Fitting a nanobody to a Bacillota post-transcriptional regulator

The surface this nanobody covers is built from helices and the loops beside them, with aromatic and aliphatic side chains lying among charged ones. It belongs to a post-transcriptional regulator from Bacillota, and the sequence used here may be a single domain of that protein.

The target sequence: MTKEEIWEMTLPRYLRNDIEAYVKGVEENSSLLDCLWGEVYGSINSALYSYVISDEQARFLRKKYLGINLEDDEHVD

The starting nanobody: QLQLVESGGGLVQAGGSMRLSCAASRNIRYLYMGWHRQAPGKQRELVAKISRVETYYADSVKGRFTISRDNTKNTVYLQMNSLKVEDTAVYYCAAEIGAGSPSYWGQGTQVTVSS

The two are predicted to dock like this:
């Protein structure tokens, strides 16, 4: 497991549950994906605003699961 | 489980345009879709990718190539304009179902740009 995967196991249960439901929904092509995506986004914000995760950690989760800030993986010009 | 089929490749003159298509066997709206290419004797490189909310382009193709999708047809496109001989490669469609998931690849389609 990567270091990122290990610290993800330490995330609050509500956030991990939302991520798991979303990932399963993508795998199964669920009709609920709009709601599941939104729940992950909201739970990341909740963890950020309660200081459970940092700005950098929130940015990482948004990229990994929600497809936000794709340029973070690539060259910066 | 996920099948990707590329089409639209062929021979084109430098300065010309070409559009590649990648048909997927399932809905792609929440997938990470991308185009990669491999020139002879070189490693496969990312060209463009698209998520639900954003697109990304390699520096070598910015302003010339456009990735887009039609979710009703489960198809991703790569519009290639102002083609250069250096763009000659086999182009591959790729998909990821989620972060950390295995990537799925199409068979590839040859694009040859002649001067």
């Amino acid at each position: 497991m990567t270091k990122e995967e290990i610290w993800e196991m330490t995330l609050p249960r509500y956030l991990r549950n939302d991520i798991e439901a979303y990932v399963k929904g993508v795998e199964e092509n669920s009709s609920l994906l709009d709601c599941l995506w939104g729940e992950v986004y909201g739970s990341i914000n909740s963890a950020l605003y309660s200081y459970v995760i940092s700005d950098e950690q929130a940015r990482f989760l948004r990229k990994k699961y929600l497809g936000i800030n794709l340029e973070d993986d690539e060259h910066v010009d | 489980q996920l099948q990707l089929v590329e089409s639209g490749g062929g021979l084109v003159q430098a300065g010309g345009s070409m559009r590649l298509s990648c048909a997927a066997s399932r809905n792609i709206r929440y997938l990470y879709m991308g185009w990669h290419r491999q020139a002879p004797g070189k490693q496969r490189e990312l060209v463009a990718k698209i998520s639900r909310v954003e697109t990304y382009y390699a520096d070598s193709v910015k302003g010339r190539f456009t990735i887009s999708r039609d979710n009703t047809k489960n198809t991703v496109y790569l519009q290639m304009n102002s083609l250069k001989v250096e763009d000659t490669a086999v182009y591959y469609c790729a998909a990821e179902i989620g972060a950390g998931s295995p990537s799925y690849w199409g068979q590839g389609t040859q694009v040859t740009v002649s001067s």

Residues are numbered sequentially along each chain, so nanobody positions do not follow an antibody numbering scheme. Each variant is made from the working design, the best one so far, and compared with it. All structures are computed predictions, and all outcomes are calculated from their interfaces rather than measured.

The first variant changes the nanobody's Tyr32 to Glu, in CDR1, and is expected to reduce affinity. The tyrosine rests against the target's Gly67 and hydrogen bonds to the backbone of Lys63, Lys64, Tyr65 and Gly67, where a helix gives way to a loop. The variant cannot be placed reliably, so its new contacts are unknown. Glutamate probably suits this spot poorly because it has no ring and cannot donate a hydrogen bond to backbone carbonyls.

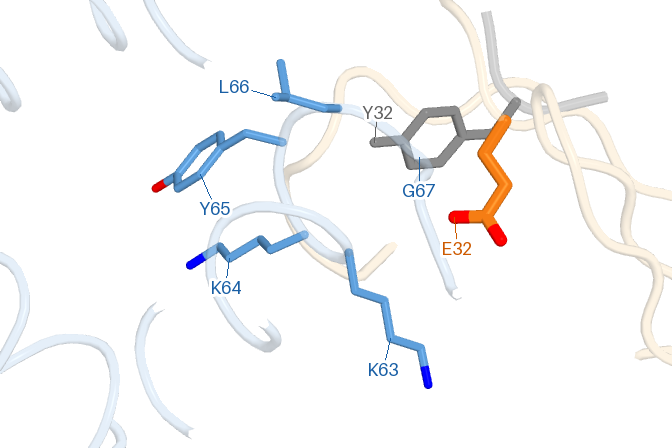
Tyr32 to Glu, with the old side chain in gray, the new one in orange and target residues Lys63 through Gly67 in blue. Throughout, dashed lines are the polar contacts of just the one model drawn; the text goes by what most predictions agree on, which may be fewer bonds.

Swapping Tyr56 to Lys, in CDR2, also lowers predicted affinity. The tyrosine lies against the target's Leu70, Glu71 and Glu74. Lysine might seem a natural partner for those glutamates, but the model finds no dependable arrangement for the variant. A broad ring against Leu70 may be worth more here than a complementary charge.

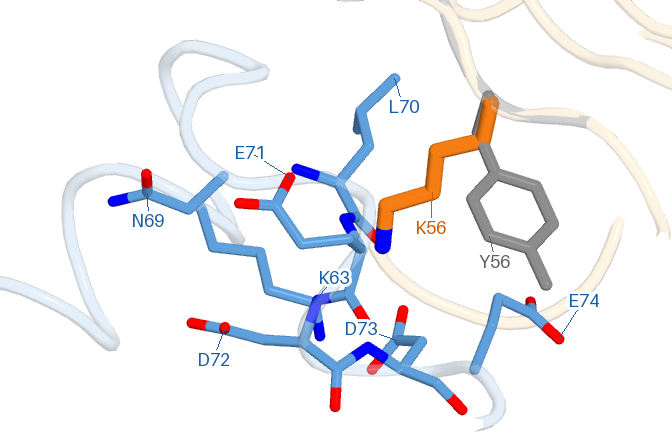
Tyr56 to Lys, overlaid on the earlier design's pose, with the target's Leu70, Glu71 and Glu74.

Changing Arg26 to Gln in CDR1 is expected to reduce affinity. The arginine hydrogen bonds to the backbone of the target's Val26, and both touches and hydrogen bonds to Asn29. Glutamine can form hydrogen bonds too, but it is shorter and uncharged. Its position is uncertain, and either difference could be responsible.

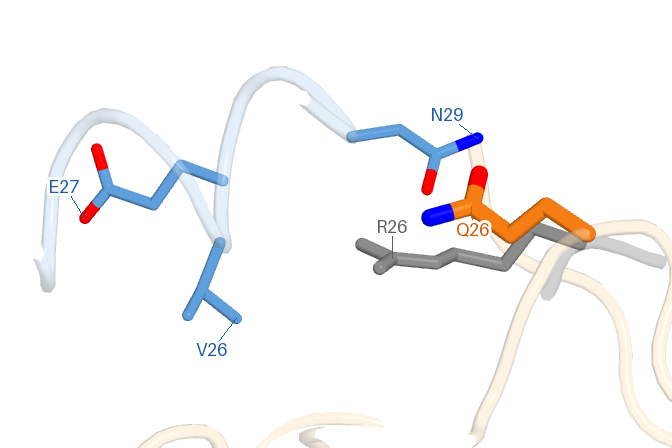
Arg26 to Gln beside the target's Val26, Glu27 and Asn29.

With Val53 to Gly, in CDR2, expected affinity falls. The valine nestles against the target's Trp37 and Ile68, both hydrophobic. The prediction leaves the new geometry unresolved, but removing the side chain would plausibly open a gap there and loosen the nanobody's loop.

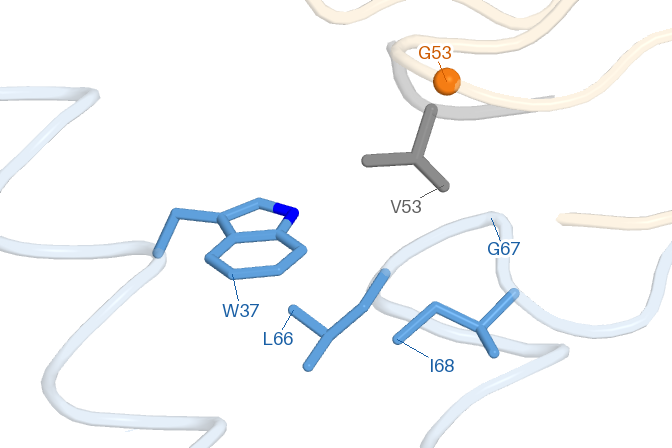
Val53 to Gly, overlaid on the earlier design's pose, with the target's Trp37, Gly67 and Ile68.

The next variant pairs Asn27 to Val in CDR1 with Glu54 to Pro in CDR2, and is predicted to bind more weakly. Asn27 only grazes the target's Asn29. Glu54 does more, lying against the target's Ile68 and Leu70 and hydrogen bonding to the backbone of Asn69 and Leu70, although it sits near the like charge of Glu71. Neither replacement can be located with confidence. Proline may distort CDR2, but the effects of the two swaps cannot be separated.

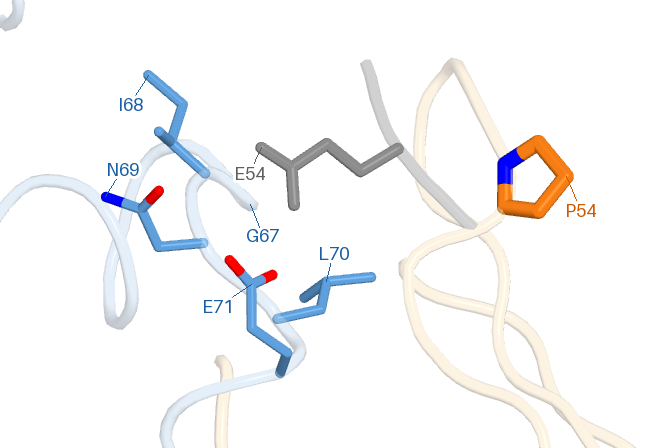
Glu54 to Pro, overlaid on the earlier design's pose, with target residues Gly67 through Glu71.

Making Tyr32 to Phe together with Ser51 to Asp is expected to reduce affinity. Both original residues touch the target's Gly67 and hydrogen bond to its backbone, Tyr32 from CDR1 and Ser51 from CDR2. Phenylalanine keeps the ring but drops the hydroxyl, while aspartate puts a charge where a small neutral group fits. Either could do harm, and there is no trustworthy structure to decide between them.

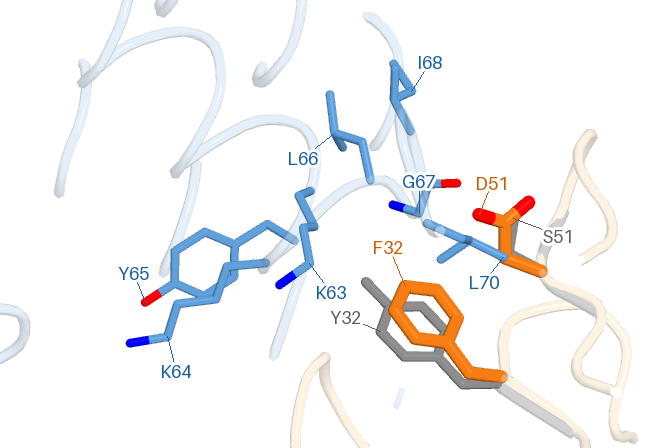
Tyr32 to Phe and Ser51 to Asp, overlaid on the earlier design's pose, with target residues Lys63 through Ile68 and Leu70.

Tyr30 to Leu, in CDR1, brings a drop in predicted affinity. The tyrosine sits among the target's Tyr22, Leu33, Asp34 and Trp37, and hydrogen bonds to both the side chain and the backbone of Asp34. Where leucine would settle is unclear, but the result suggests that hydrophobic character alone is not enough for this patch.

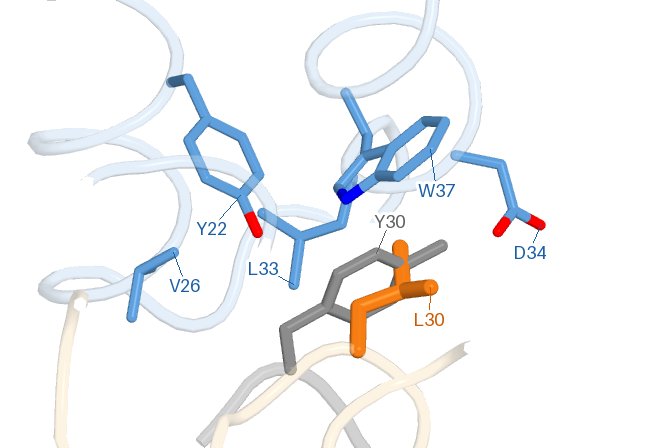
Tyr30 to Leu among the target's Tyr22, Leu33, Asp34 and Trp37.

Swapping Lys49 to His in CDR2 is likewise expected to reduce affinity. The lysine runs along the target's Leu70 and forms a salt bridge with Asp73. Histidine is shorter and mostly neutral, so it probably cannot play the same part, though the model is too uncertain to show its contacts.

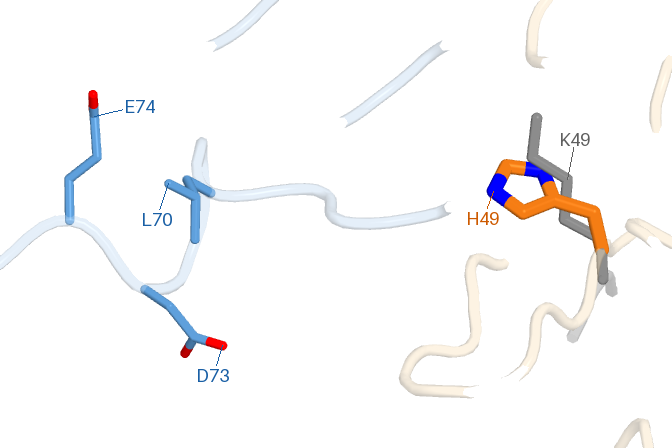
Lys49 to His near the target's Leu70, Asp73 and Glu74.

In CDR3, Ala99 to Asp leaves expected affinity about the same. The alanine touches the target's Lys64, and an aspartate could in principle pair with that lysine. No reliable placement supports such a pairing, and the contacts do not explain the neutral result. The starting sequence remains the working design.

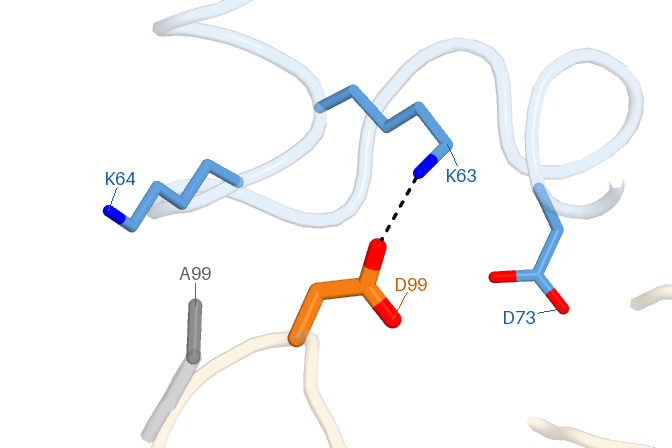
Ala99 to Asp near the target's Lys63, Lys64 and Asp73.

One position earlier, Gly98 to Tyr is expected to enhance affinity greatly. The glycine makes no consistent contact, whereas the tyrosine lies against the target's Val23, Lys64 and Tyr65. Elsewhere, the nanobody's Ala99 gains a backbone-to-backbone hydrogen bond with the target's Lys64, and its Tyr32 now reaches the target's Leu70. The ring seems to cover unused surface and help seat the residues around it. This variant becomes the working design.

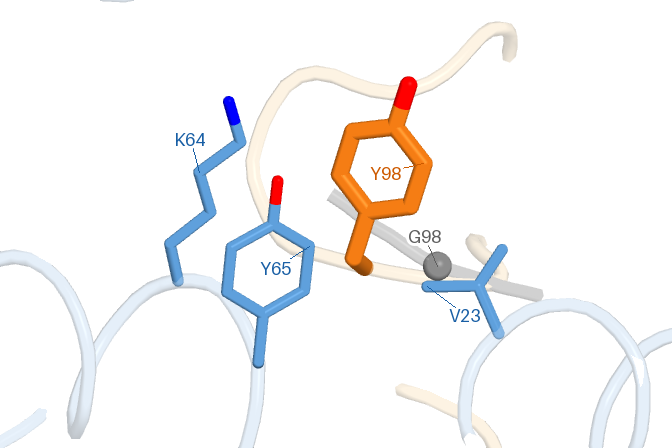
Gly98 to Tyr with the target's Val23, Lys64 and Tyr65.

On that background, Tyr30 to Arg sharply reduces predicted affinity. In the working design the tyrosine keeps its earlier contacts and also touches the target's Val26. Arginine could conceivably pair with the target's Asp34, but no convincing fit emerges. A flexible, charged side chain is probably a poor substitute for a ring in such hydrophobic surroundings.

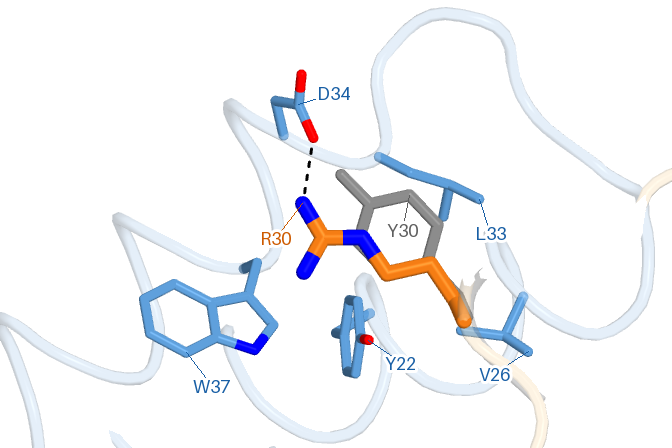
Tyr30 to Arg among the target's Tyr22, Val26, Leu33, Asp34 and Trp37.

Changing Ile97 to Tyr in CDR3 makes little difference to expected affinity. Both side chains rest on the target's Val26 and Glu27, and the variant loses the contact between the nanobody's Tyr32 and the target's Leu70. The larger ring finds no new partners, which may be why it adds nothing. The working design keeps isoleucine.

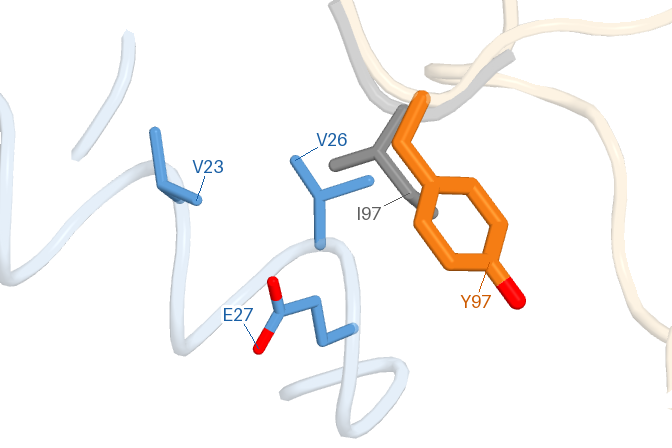
Ile97 to Tyr beside the target's Val23, Val26 and Glu27.

Combining Arg29 to Glu in CDR1 with Glu54 to Gly in CDR2 is expected to enhance affinity. Locally, both swaps give up contacts. Arg29 forms a salt bridge with the target's Asp34, while Glu29 has no lasting partner. Glu54 has its packing and backbone hydrogen bonds along the target's Ile68 to Leu70, while Gly54 only brushes Gly67 and Leu70. The nanobody's Tyr30, Arg52 and Tyr56 also stop packing against the target's Asp34, Trp37 and Glu74, respectively.

The gains come at the target's Glu71, which picks up a hydrogen bond from the backbone of the nanobody's Tyr57 and a salt bridge with its Lys62. Glycine may let CDR2 settle in a way that the rigid proline tried earlier would not, but neither swap is tested alone, so neither can take the credit. Both enter the working design.

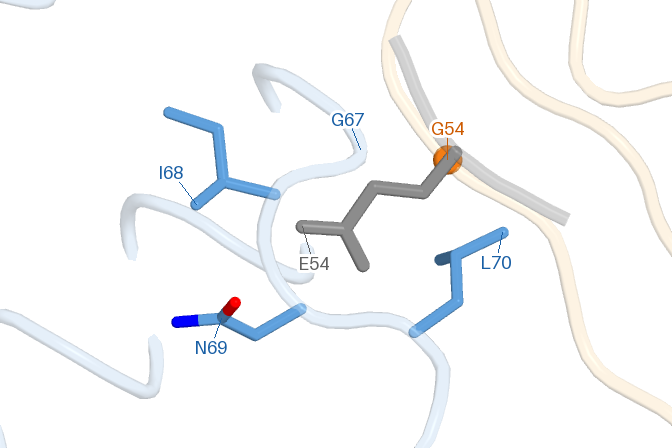
Glu54 to Gly alongside target residues Gly67 through Leu70.

Tyr30 to Glu is expected to reduce affinity by a wide margin. The tyrosine still sits against the target's Tyr22, Val26, Leu33 and Trp37 and hydrogen bonds to Asp34. Glutamate has no well-defined position in the model, but it would presumably bring a negative charge next to Asp34 while leaving the hydrophobic patch uncovered. Like leucine and arginine, it lacks the hydroxyl-bearing ring.

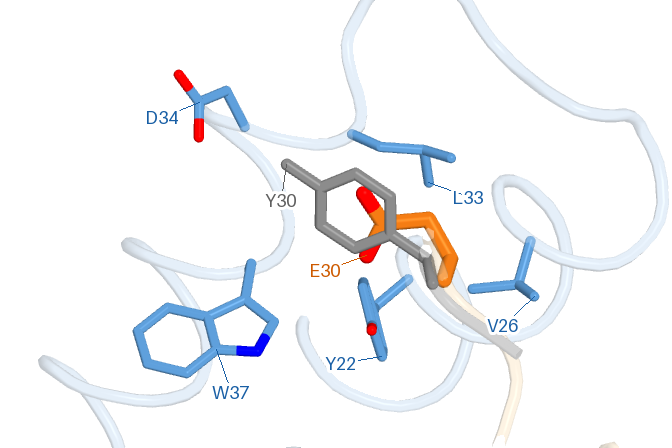
Tyr30 to Glu, overlaid on the earlier design's pose, with the target's Tyr22, Leu33, Asp34 and Trp37.

A variant carrying Tyr56 to Asp and Tyr98 to Glu shows a large fall in predicted affinity. Tyr56 lies against the target's Leu70 and Glu71, and Tyr98 against its Val23, Lys64 and Tyr65. The new contacts cannot be read with confidence. Trading both rings for acids likely costs packing and adds negative charge against an already acidic target, though each swap's share is unknown.

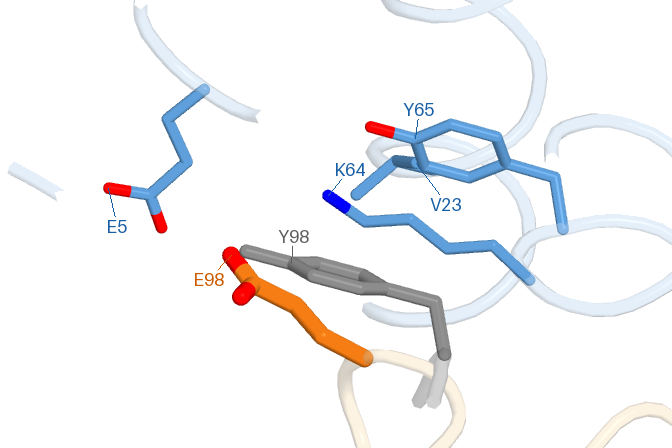
Tyr98 to Glu, overlaid on the earlier design's pose, with the target's Glu5, Val23, Lys64 and Tyr65.

Swapping Arg26 to Lys is expected to reduce affinity steeply. Arginine hydrogen bonds to the target's Asn29 and the backbone of Val26, whereas lysine holds no stable contact. The nanobody also shifts, and its Tyr57 and Lys62 lose their links to the target's Glu71. Since neither glutamine nor lysine can stand in, the position appears to depend on the reach and hydrogen bonding of arginine's guanidinium group, beyond charge alone.

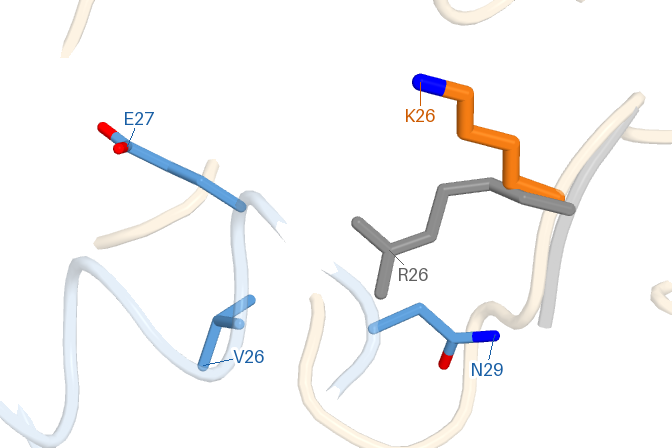
Arg26 to Lys beside the target's Val26, Glu27 and Asn29.

When Arg26 to Lys is combined with Ser51 to Met, predicted affinity is again far below that of the working design. Along with the arginine, this variant removes a serine that fits against the target's Gly67 and Leu70 and hydrogen bonds to the Gly67 backbone. Methionine may be too bulky there, but the binding geometry is uncertain, and the lysine swap causes a large loss by itself.

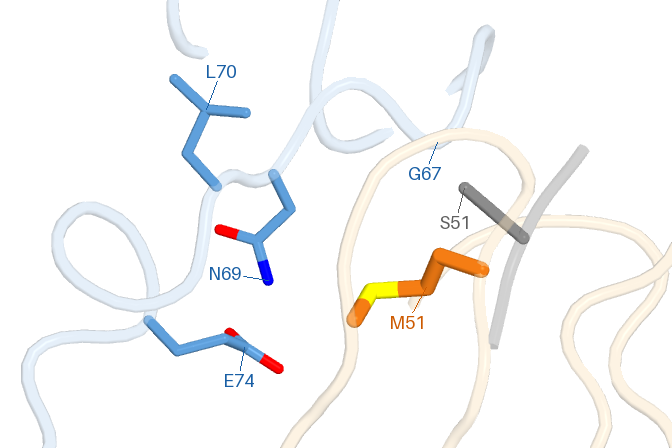
Ser51 to Met near the target's Gly67, Asn69, Leu70 and Glu74.

Ala99 to Leu is expected to enhance affinity. Leucine keeps the alanine's contact and backbone-to-backbone hydrogen bond with the target's Lys64, and extends to Lys63 and Leu70. Lysines have long hydrocarbon stems, and these, together with Leu70, plausibly offer a nonpolar surface that leucine can use and the aspartate tried earlier cannot. The swap joins the working design.

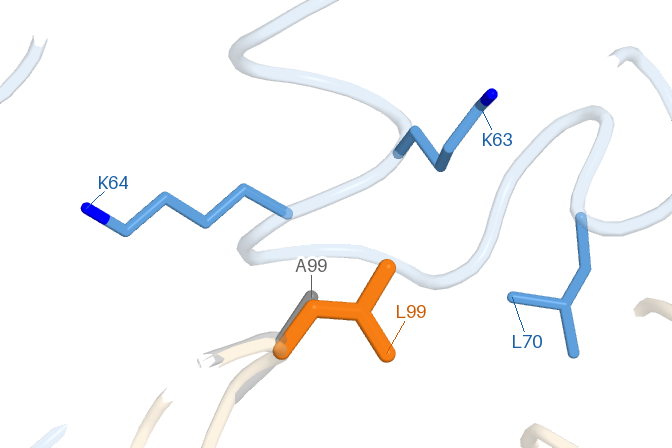
Ala99 to Leu with the target's Lys63, Lys64 and Leu70.

The best design in the series therefore carries Arg29 to Glu, Glu54 to Gly, Gly98 to Tyr and Ala99 to Leu. Its interface is modelled with confidence, and its expected affinity is far higher than that of the starting nanobody.

The final sequence: QLQLVESGGGLVQAGGSMRLSCAASRNIEYLYMGWHRQAPGKQRELVAKISRVGTYYADSVKGRFTISRDNTKNTVYLQMNSLKVEDTAVYYCAAEIYLGSPSYWGQGTQVTVSS

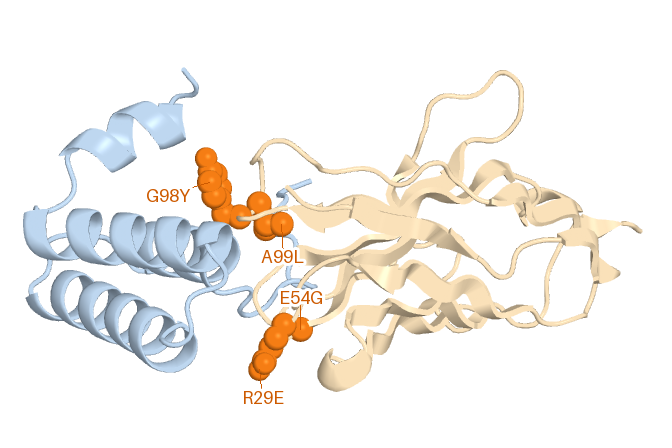
The whole final complex, with the target in pale blue, the nanobody in pale orange and the side chains that differ from the start as orange spheres.

Against this target, the predictions favor a binder whose CDR1 combines packing with well-placed hydrogen bonds. That means arginine at 26 for the target's Val26 and Asn29, tyrosine at 30 for the patch around Tyr22, Leu33 and Trp37, and tyrosine at 32 for the backbone from Lys63 to Gly67. In CDR3 they favor hydrophobic coverage, with tyrosine at 98 against the target's Val23, Lys64 and Tyr65, and leucine at 99 against Lys63, Lys64 and Leu70. Position 97 does about equally well with isoleucine or tyrosine.

Along the target's loop from Gly67 to Glu71, the favored CDR2 has lysine at 49, valine at 53 and tyrosine at 56. Serine at 51 and glycine at 54, like glutamate at 29 in CDR1, are supported only by paired swaps. The predictions argue against trading interface tyrosines for charged residues, even with an opposite charge nearby, against stripping the side chain from position 53, and against treating lysine as a substitute for arginine at 26.